The binder covers two stretches of its target, S-adenosylmethionine decarboxylase proenzyme from a Nitrospirota bacterium: a strand bearing polar and hydrophobic side chains, and a long, mostly looped segment rich in lysine, valine and alanine.

Target sequence: MHALGRHLVLELNGCNPKLLNDVKRVEEIMVTAARIAKATIVGTHFHQFSPFGISGVVVIAESHVAVHTWPEHGYAAVDIFTCGETLTPEVAAQFLVEKFQARQPSLIELKRGLIPDSKPAKVASAKVTKVAKEVFAYGPPKELQVVS

Starting minibinder, 84 residues: MTVADLVLERVEELAKRLKKGTTMTLEVLGEDEEKLRFKLHLIIYDKDGYPLQDMKATFDNVKEADVDDVARKIEYHIKQFLVQ

Co-folded model of the target and the binder:
Amino acid sequence: MHALGRHLVLELNGCNPKLLNDVKRVEEIMVTAARIAKATIVGTHFHQFSPFGISGVVVIAESHVAVHTWPEHGYAAVDIFTCGETLTPEVAAQFLVEKFQARQPSLIELKRGLIPDSKPAKVASAKVTKVAKEVFAYGPPKELQVVS
Amino acid sequence: MTVADLVLERVEELAKRLKKGTTMTLEVLGEDEEKLRFKLHLIIYDKDGYPLQDMKATFDNVKEADVDDVARKIEYHIKQFLVQ
Repeated sequence: MHALGRHLVLELNGCNPKLLNDVKRVEEIMVTAARIAKATIVGTHFHQFSPFGISGVVVIAESHVAVHTWPEHGYAAVDIFTCGETLTPEVAAQFLVEKFQARQPSLIELKRGLIPDSKPAKVASAKVTKVAKEVFAYGPPKELQVVS
Repeated sequence: MTVADLVLERVEELAKRLKKGTTMTLEVLGEDEEKLRFKLHLIIYDKDGYPLQDMKATFDNVKEADVDDVARKIEYHIKQFLVQ
């Protein structure tokens, strides 16, 4: 199964409110995330709302990275849409979690433009499998783990 | 009993409401007495068995009080696909 694009929805909860309301810092973080992920930046636009909040976009050659912050809730929403092969979502997501100091992040990756290239699956009903990995002491998050 | 068991229960309930062929894998990435870090991989198939949707979701620092919110977020994103 192939996909034409990937859409990442990154939920950054428990962030530092001061960081989320600093438009210069937010822009720096978003631009750096795009560069670390090896995106070719075409342009940027960031707007600071009154009394709080920032909305911004980093336009890249094949798509975009967008952010909206709610400093009053310690929350930021990040969208990463890519149609190319050069951007690795886990790299950008990990950087953003760290730089925004998100204490309760989540990452949802949605494949877009699915192209079937294999035999159809035989799935009659919902099937749920629980897989336990190593259980470890839950410390400060260093990175968002994305398992492939 | 565990936060992971509560999440699994909600995900199973969601899968039943979808009424489509669905596979889900819930992977516990970290757990202690109060907190859960997990990944969900969900694939929804059409009537002919071809994939319609492929979603991976990773949630961190999930507590029992967060379980209903986490389930609603998962359902919200799935429904965005089905509307398309």

All structures and binding effects here come from computation rather than measurement. Each mutant is built on and compared with the reference, the best design so far. Edits always name binder residues.

## Mutant 1

Problem: Loop residue Q84 grazes target R112. What does Q84R do?

Solution: Predicted binding is about the same, so the reference stays. The arginine finds no lasting partner, suggesting that this chain end contributes little.

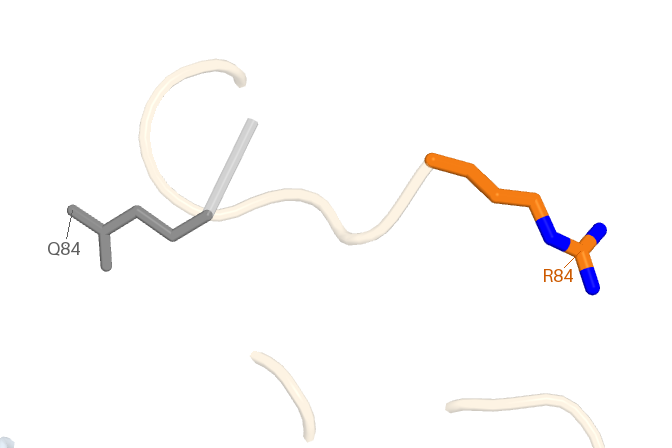
Q84R, with the old binder overlaid on the new pose: the old side chain is gray and the new one orange, while target residues, blue in other close-ups, are too distant to draw. Here and below, any dashes link polar atoms that lie close in one sampled model; only those that persist from model to model count as bonds in the text.

## Mutant 2

Problem: Loop residue N61 hydrogen-bonds to the target's R103 backbone and, through its own backbone, to target Q104 and Y138. How does N61L fare?

Solution: It is computed to be unfavorable and is dropped. No reliable complex emerges, plausibly because leucine's side chain cannot hydrogen-bond.

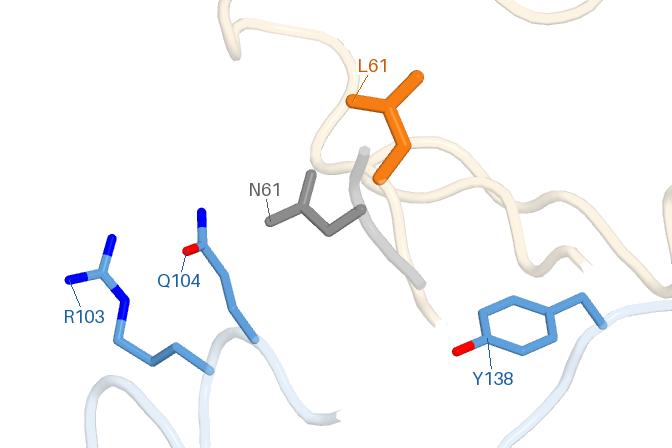
N61L with target R103, Q104 and Y138.

## Mutant 3

Problem: K39, in strand 2, has no persistent target contact. Does K39R matter?

Solution: The predicted effect is neutral, and lysine stays. Arginine keeps the charge and likewise finds no partner.

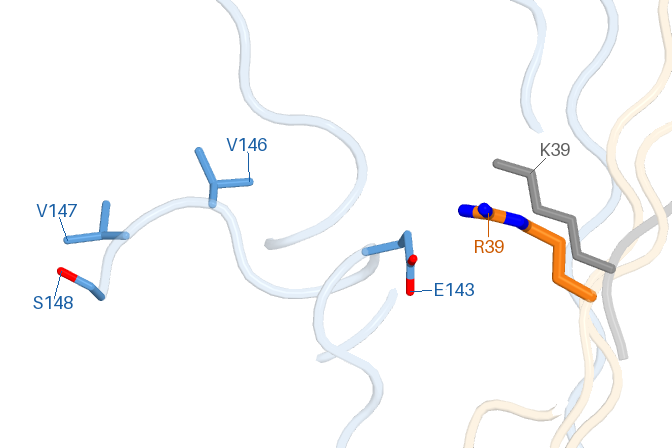
K39R with target E143, V146, V147 and S148.

## Mutant 4

Problem: R37, in strand 2, rests against target Y138. What follows from R37K?

Solution: Predicted binding holds level, leaving the reference in place. Lysine, also long and positive, still meets target Y138, although binder N61 loses its bond to that tyrosine.

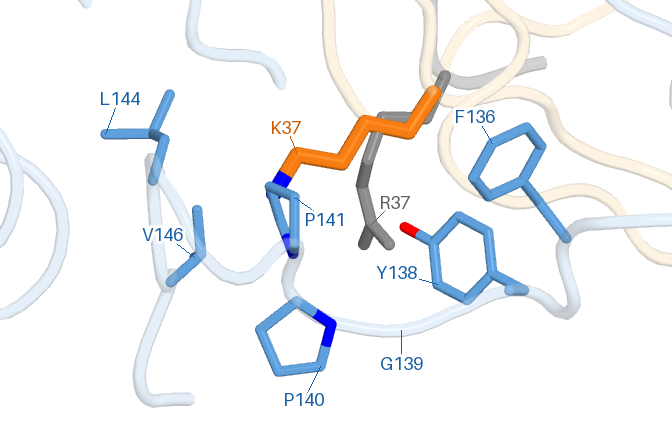
R37K with target F136, Y138 and P140.

## Mutant 5

Problem: M55, in strand 3, lies against target I108 and L110. What happens with M55E?

Solution: Predicted binding is weaker, and the edit is discarded. The binder cannot be placed reliably, probably because burying a charge against these hydrophobic residues is costly.

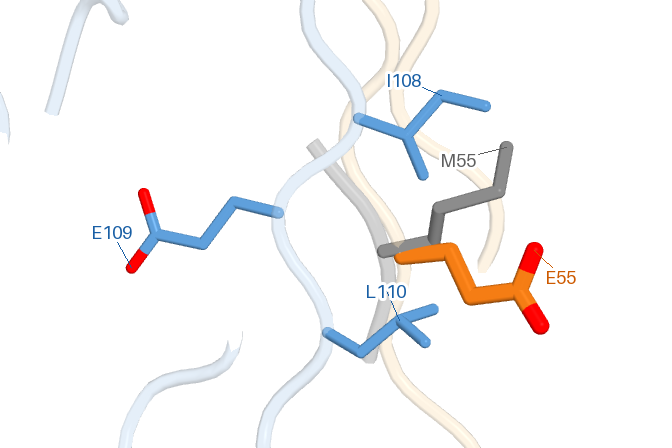
M55E with target I108, E109 and L110.

## Mutant 6

Problem: Loop residue K35 leans on target Y138. What does K35F bring?

Solution: Predicted binding hardly changes, and the reference stands. Phenylalanine makes no lasting contact, and binder R37, D60 and N61 also let go of target Y138, so those contacts seem dispensable.

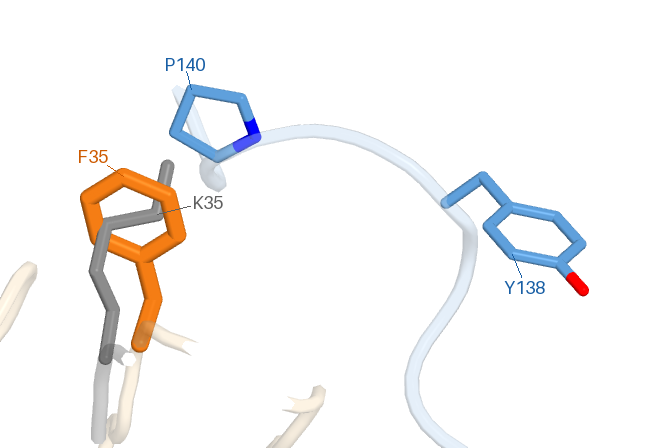
K35F with target Y138 and P140.

## Mutant 7

Problem: In the binder's loops, K35 touches target Y138 and G49 shares a backbone hydrogen bond with target A121. Q53, in strand 3, brushes target L114. How does K35L+G49Q+Q53V compare?

Solution: It is computed to be neutral and is not kept. Binder L35 is disengaged, Q49 meets target P120 and bonds to the V123 backbone, and binder V53 still brushes target L114. Gains and losses may cancel.

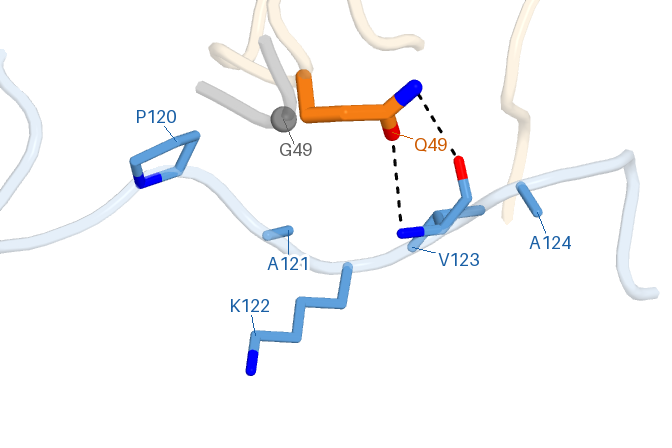
G49Q with target P120, A121 and V123.

## Mutant 8

Problem: Loop residue T22 touches target A126 and pairs backbones with K127. D60, in strand 3, pairs with target P105 and hydrogen-bonds to Y138. What about T22A+D60S?

Solution: Predicted binding is similar, so the reference remains. Of these contacts only the bond to target Y138 disappears, probably because the rest depend little on side-chain identity.

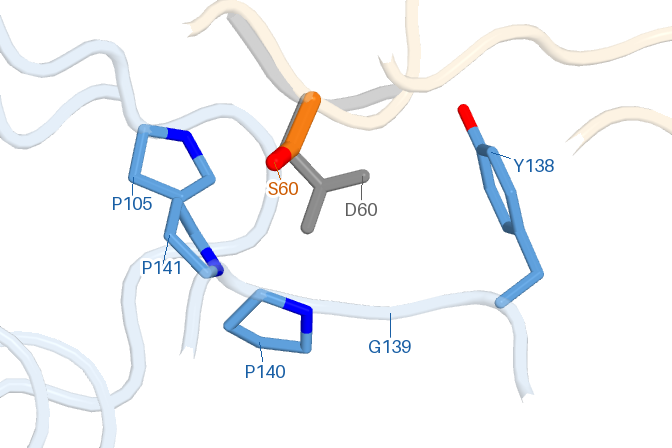
D60S with target P105 and Y138.

## Mutant 9

Problem: L26, in strand 1, forms backbone hydrogen bonds with target T129 and V131. What does L26H do?

Solution: The mutant is a better predicted binder and becomes the reference. The binder shifts, setting histidine against target A126 and V128 while losing some backbone bonds. The new side-chain contacts may be responsible, though the shift obscures the cause.

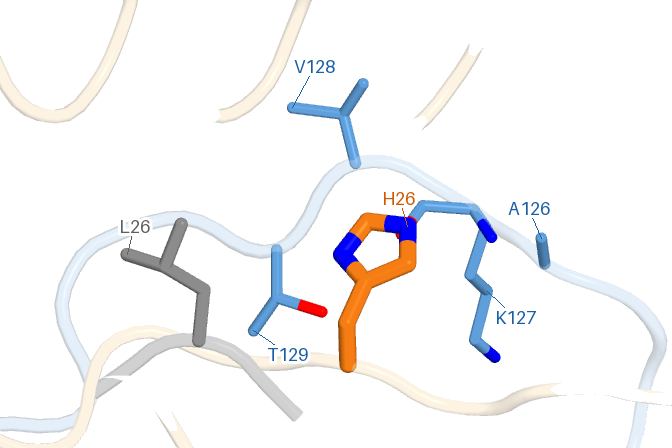
L26H with target A126 through T129, the old binder overlaid on the new pose.

## Mutant 10

Problem: D54, in strand 3, pairs backbones with target K111 and lies against both it and L114. How does D54N fare?

Solution: Predicted binding is far weaker, and aspartate stays. No dependable binding arrangement appears. Since the shape is nearly preserved, lost attraction to the positive target K111 is a likely cause.

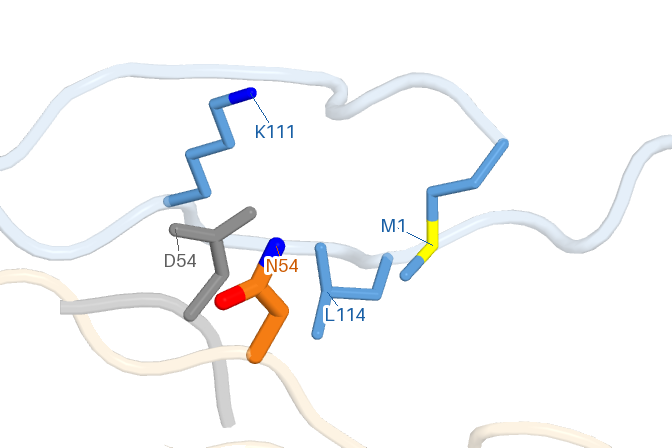
D54N, overlaid on the earlier pose, with target M1, K111 and L114.

## Mutant 11

Problem: Binder R37 now lacks a steady partner. In strand 3, L52 skims target L114 and F59 rests on target S106. What comes of R37V+L52A+F59K?

Solution: The predicted effect is strongly negative, and all three are dropped. The complex becomes uncertain. Losing two large hydrophobic side chains might unsettle strand 3, but no single edit can be blamed.

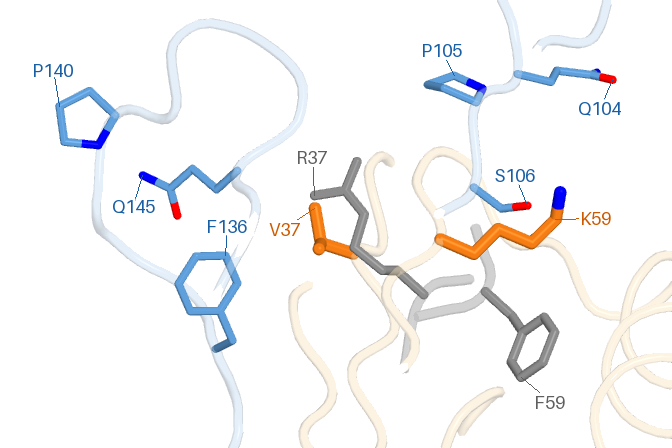
F59K and R37V with target Q104, P105, S106 and F136.

## Mutant 12

Problem: With binder R37 still holding no lasting contact, what does R37Y alone do?

Solution: It is expected to hurt greatly and is rejected. No trustworthy placement results, and the contacts do not explain why. Lysine was tolerated earlier, so positive charge may matter here.

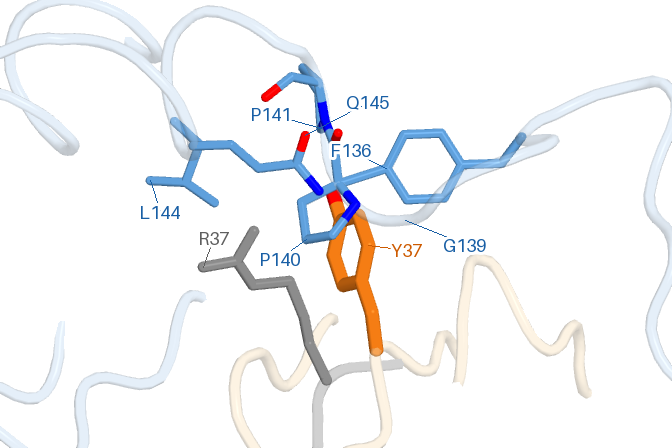
R37Y, overlaid on the earlier pose, with target F136, P140 and L144.

## Mutant 13

Problem: T58, in strand 3, pairs backbones with target L107. What happens with T58W?

Solution: Predicted binding is stronger, and the edit is carried forward. Tryptophan keeps the pairing, nestles against target L107, F136 and Y138, and hydrogen-bonds to Y138. Its broad ring probably buries hydrophobic surface beyond threonine's reach.

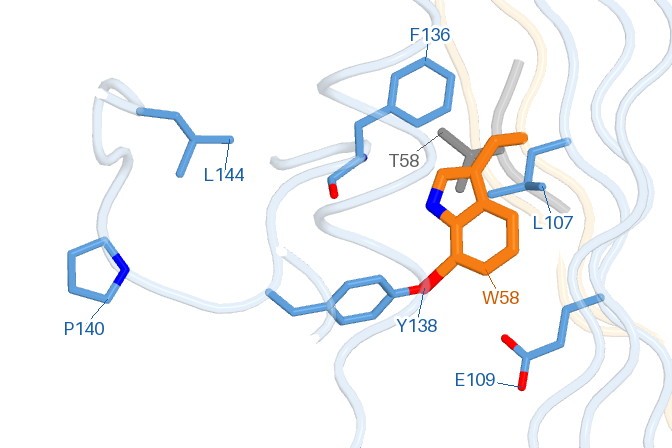
T58W with target L107, F136 and Y138.

## Mutant 14

Problem: V28 in strand 1 and K56 in strand 3 pair backbones with target T129 and E109, respectively, while loop residue P51 touches target M1. How does V28S+P51E+K56T compare?

Solution: Predicted binding is essentially unchanged, as is the reference. Binder S28 pairs with target A132 instead, and the other two contacts persist, apparently tolerating different side chains.

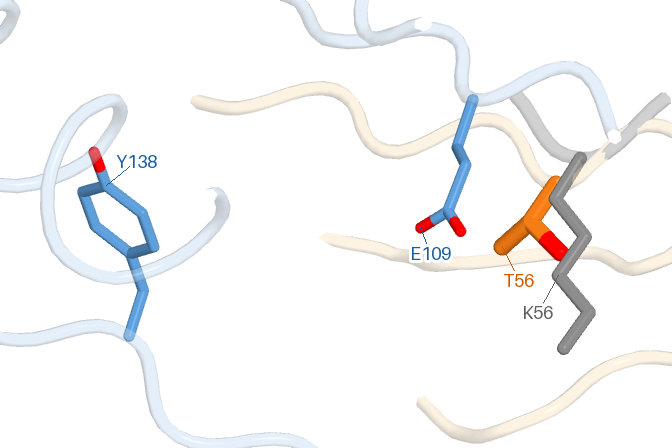
K56T with target E109 and Y138.

## Mutant 15

Problem: E12 in helix 1, T23 in strand 1 and loop residue D48 graze target V128, V123 and P120, respectively. What does E12Q+T23L+D48Y do?

Solution: The computed effect is neutral, and none is retained. The binder shifts: L23 meets target V128, Q12 leaves it, and Y48 remains peripheral. Binder W58 stops resting against target Y138, perhaps offsetting any gain.

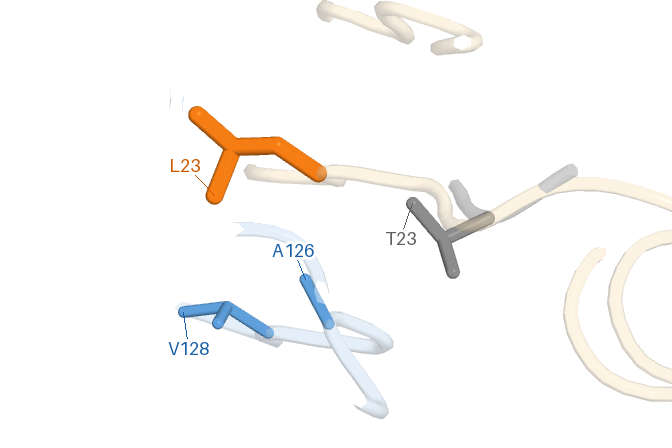
T23L with target A126 and V128, the old binder overlaid on the new pose.

## Mutant 16

Problem: E27, in strand 1, lightly touches target K127, T129 and V131. What follows from E27I?

Solution: This is a poorer predicted binder and is set aside. Isoleucine only skims target A132. Negative charge may suit this lysine-rich segment even without a steady salt bridge.

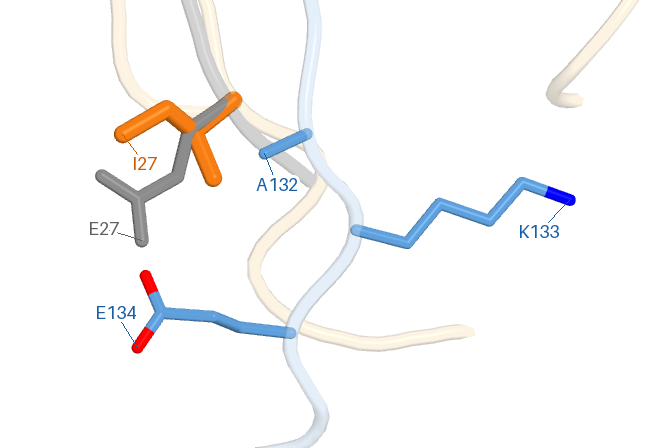
E27I with target A132, K133 and E134, the old binder overlaid on the new pose.

## Mutant 17

Problem: Binder H26 sits against target V128, and binder K39 grazes target Y138. How does H26V+K39E fare?

Solution: The pair is computed to be favorable and joins the reference. Valine retains target V128 and adds backbone bonds to K127 and T129, while glutamate hydrogen-bonds to the target's A137 backbone. Valine's preference for strands may aid pairing, but either edit could supply the gain.

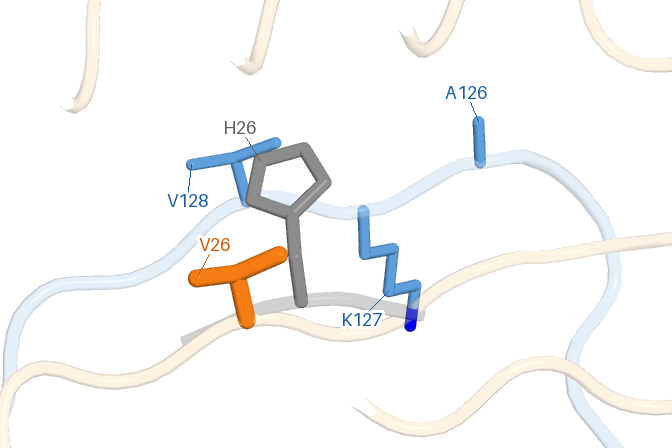
H26V with target A126, K127 and V128.

## Mutant 18

Problem: Binder F59 rests on target S106, and K73, in helix 2, brushes target E11, N13 and S106. What about F59Y+K73G?

Solution: The predicted effect is negative, so neither is kept. Tyrosine still meets target S106, while glycine has no lasting contact. Glycine may loosen the helix, or the added hydroxyl may fit poorly.

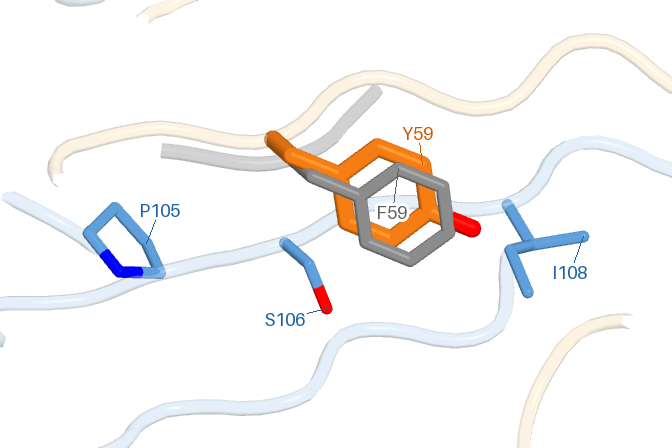
F59Y with target P105, S106 and I108.

## Mutant 19

Problem: T25 in strand 1, loop residue P51 and H77 in helix 2 contact target V123, M1 and I108, respectively. What does T25E+P51V+H77Y do?

Solution: Together they are expected to help, and all are kept. Glutamate forms a salt bridge with target K127, valine retains target M1, and tyrosine spans target I108 and L110. Charge pairing and wider hydrophobic cover are plausible causes, though their shares cannot be separated.

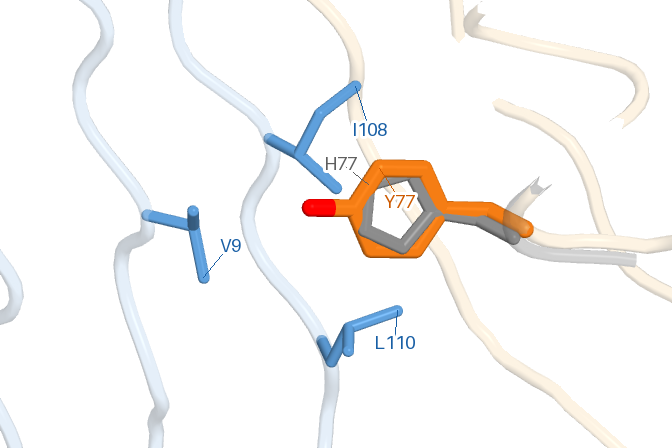
H77Y with target V9, I108 and L110.

## What the target wants

The best design carries T25E+L26V+K39E+P51V+T58W+H77Y, and its predicted binding is far stronger than at the start, with a confidently modelled interface.

Final sequence: MTVADLVLERVEELAKRLKKGTTMEVEVLGEDEEKLRFELHLIIYDKDGYVLQDMKAWFDNVKEADVDDVARKIEYYIKQFLVQ

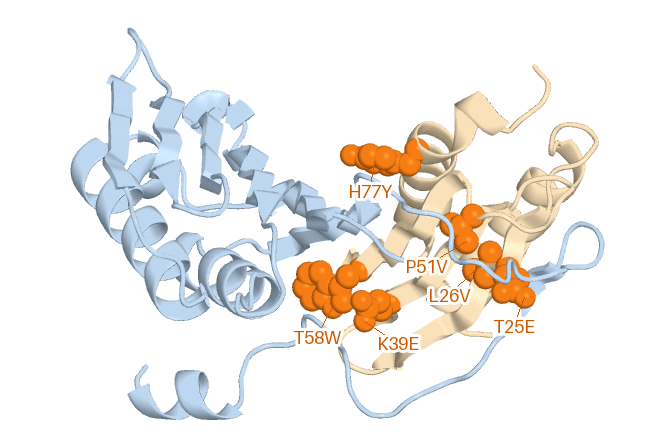
The whole final complex, with the target pale blue, the binder pale orange and side chains that differ from the start as orange spheres.

The predictions favor a binder that pairs backbones with both target stretches. Along target L107 to L110, they favor large hydrophobic or aromatic side chains: binder M55, Y77 and especially W58, which also reaches target F136 and Y138. Flanking these, the binder is best served by a negative D54 beside target K111 and a hydrogen-bonding N61 beside target R103.

Along the lysine-rich segment, the predictions favor a side chain at binder position 26 that meets target V128, with acidic neighbors at 25 and 27. Binder E25, V26, E39, V51 and Y77 are supported only as parts of combined edits.

The changes to avoid in the binder are putting a charge at 55, removing the charge at 54 or 27, making 61 hydrophobic and placing tyrosine at 37. Binder F59 and K73 are also best left alone, though that evidence again comes from combined edits.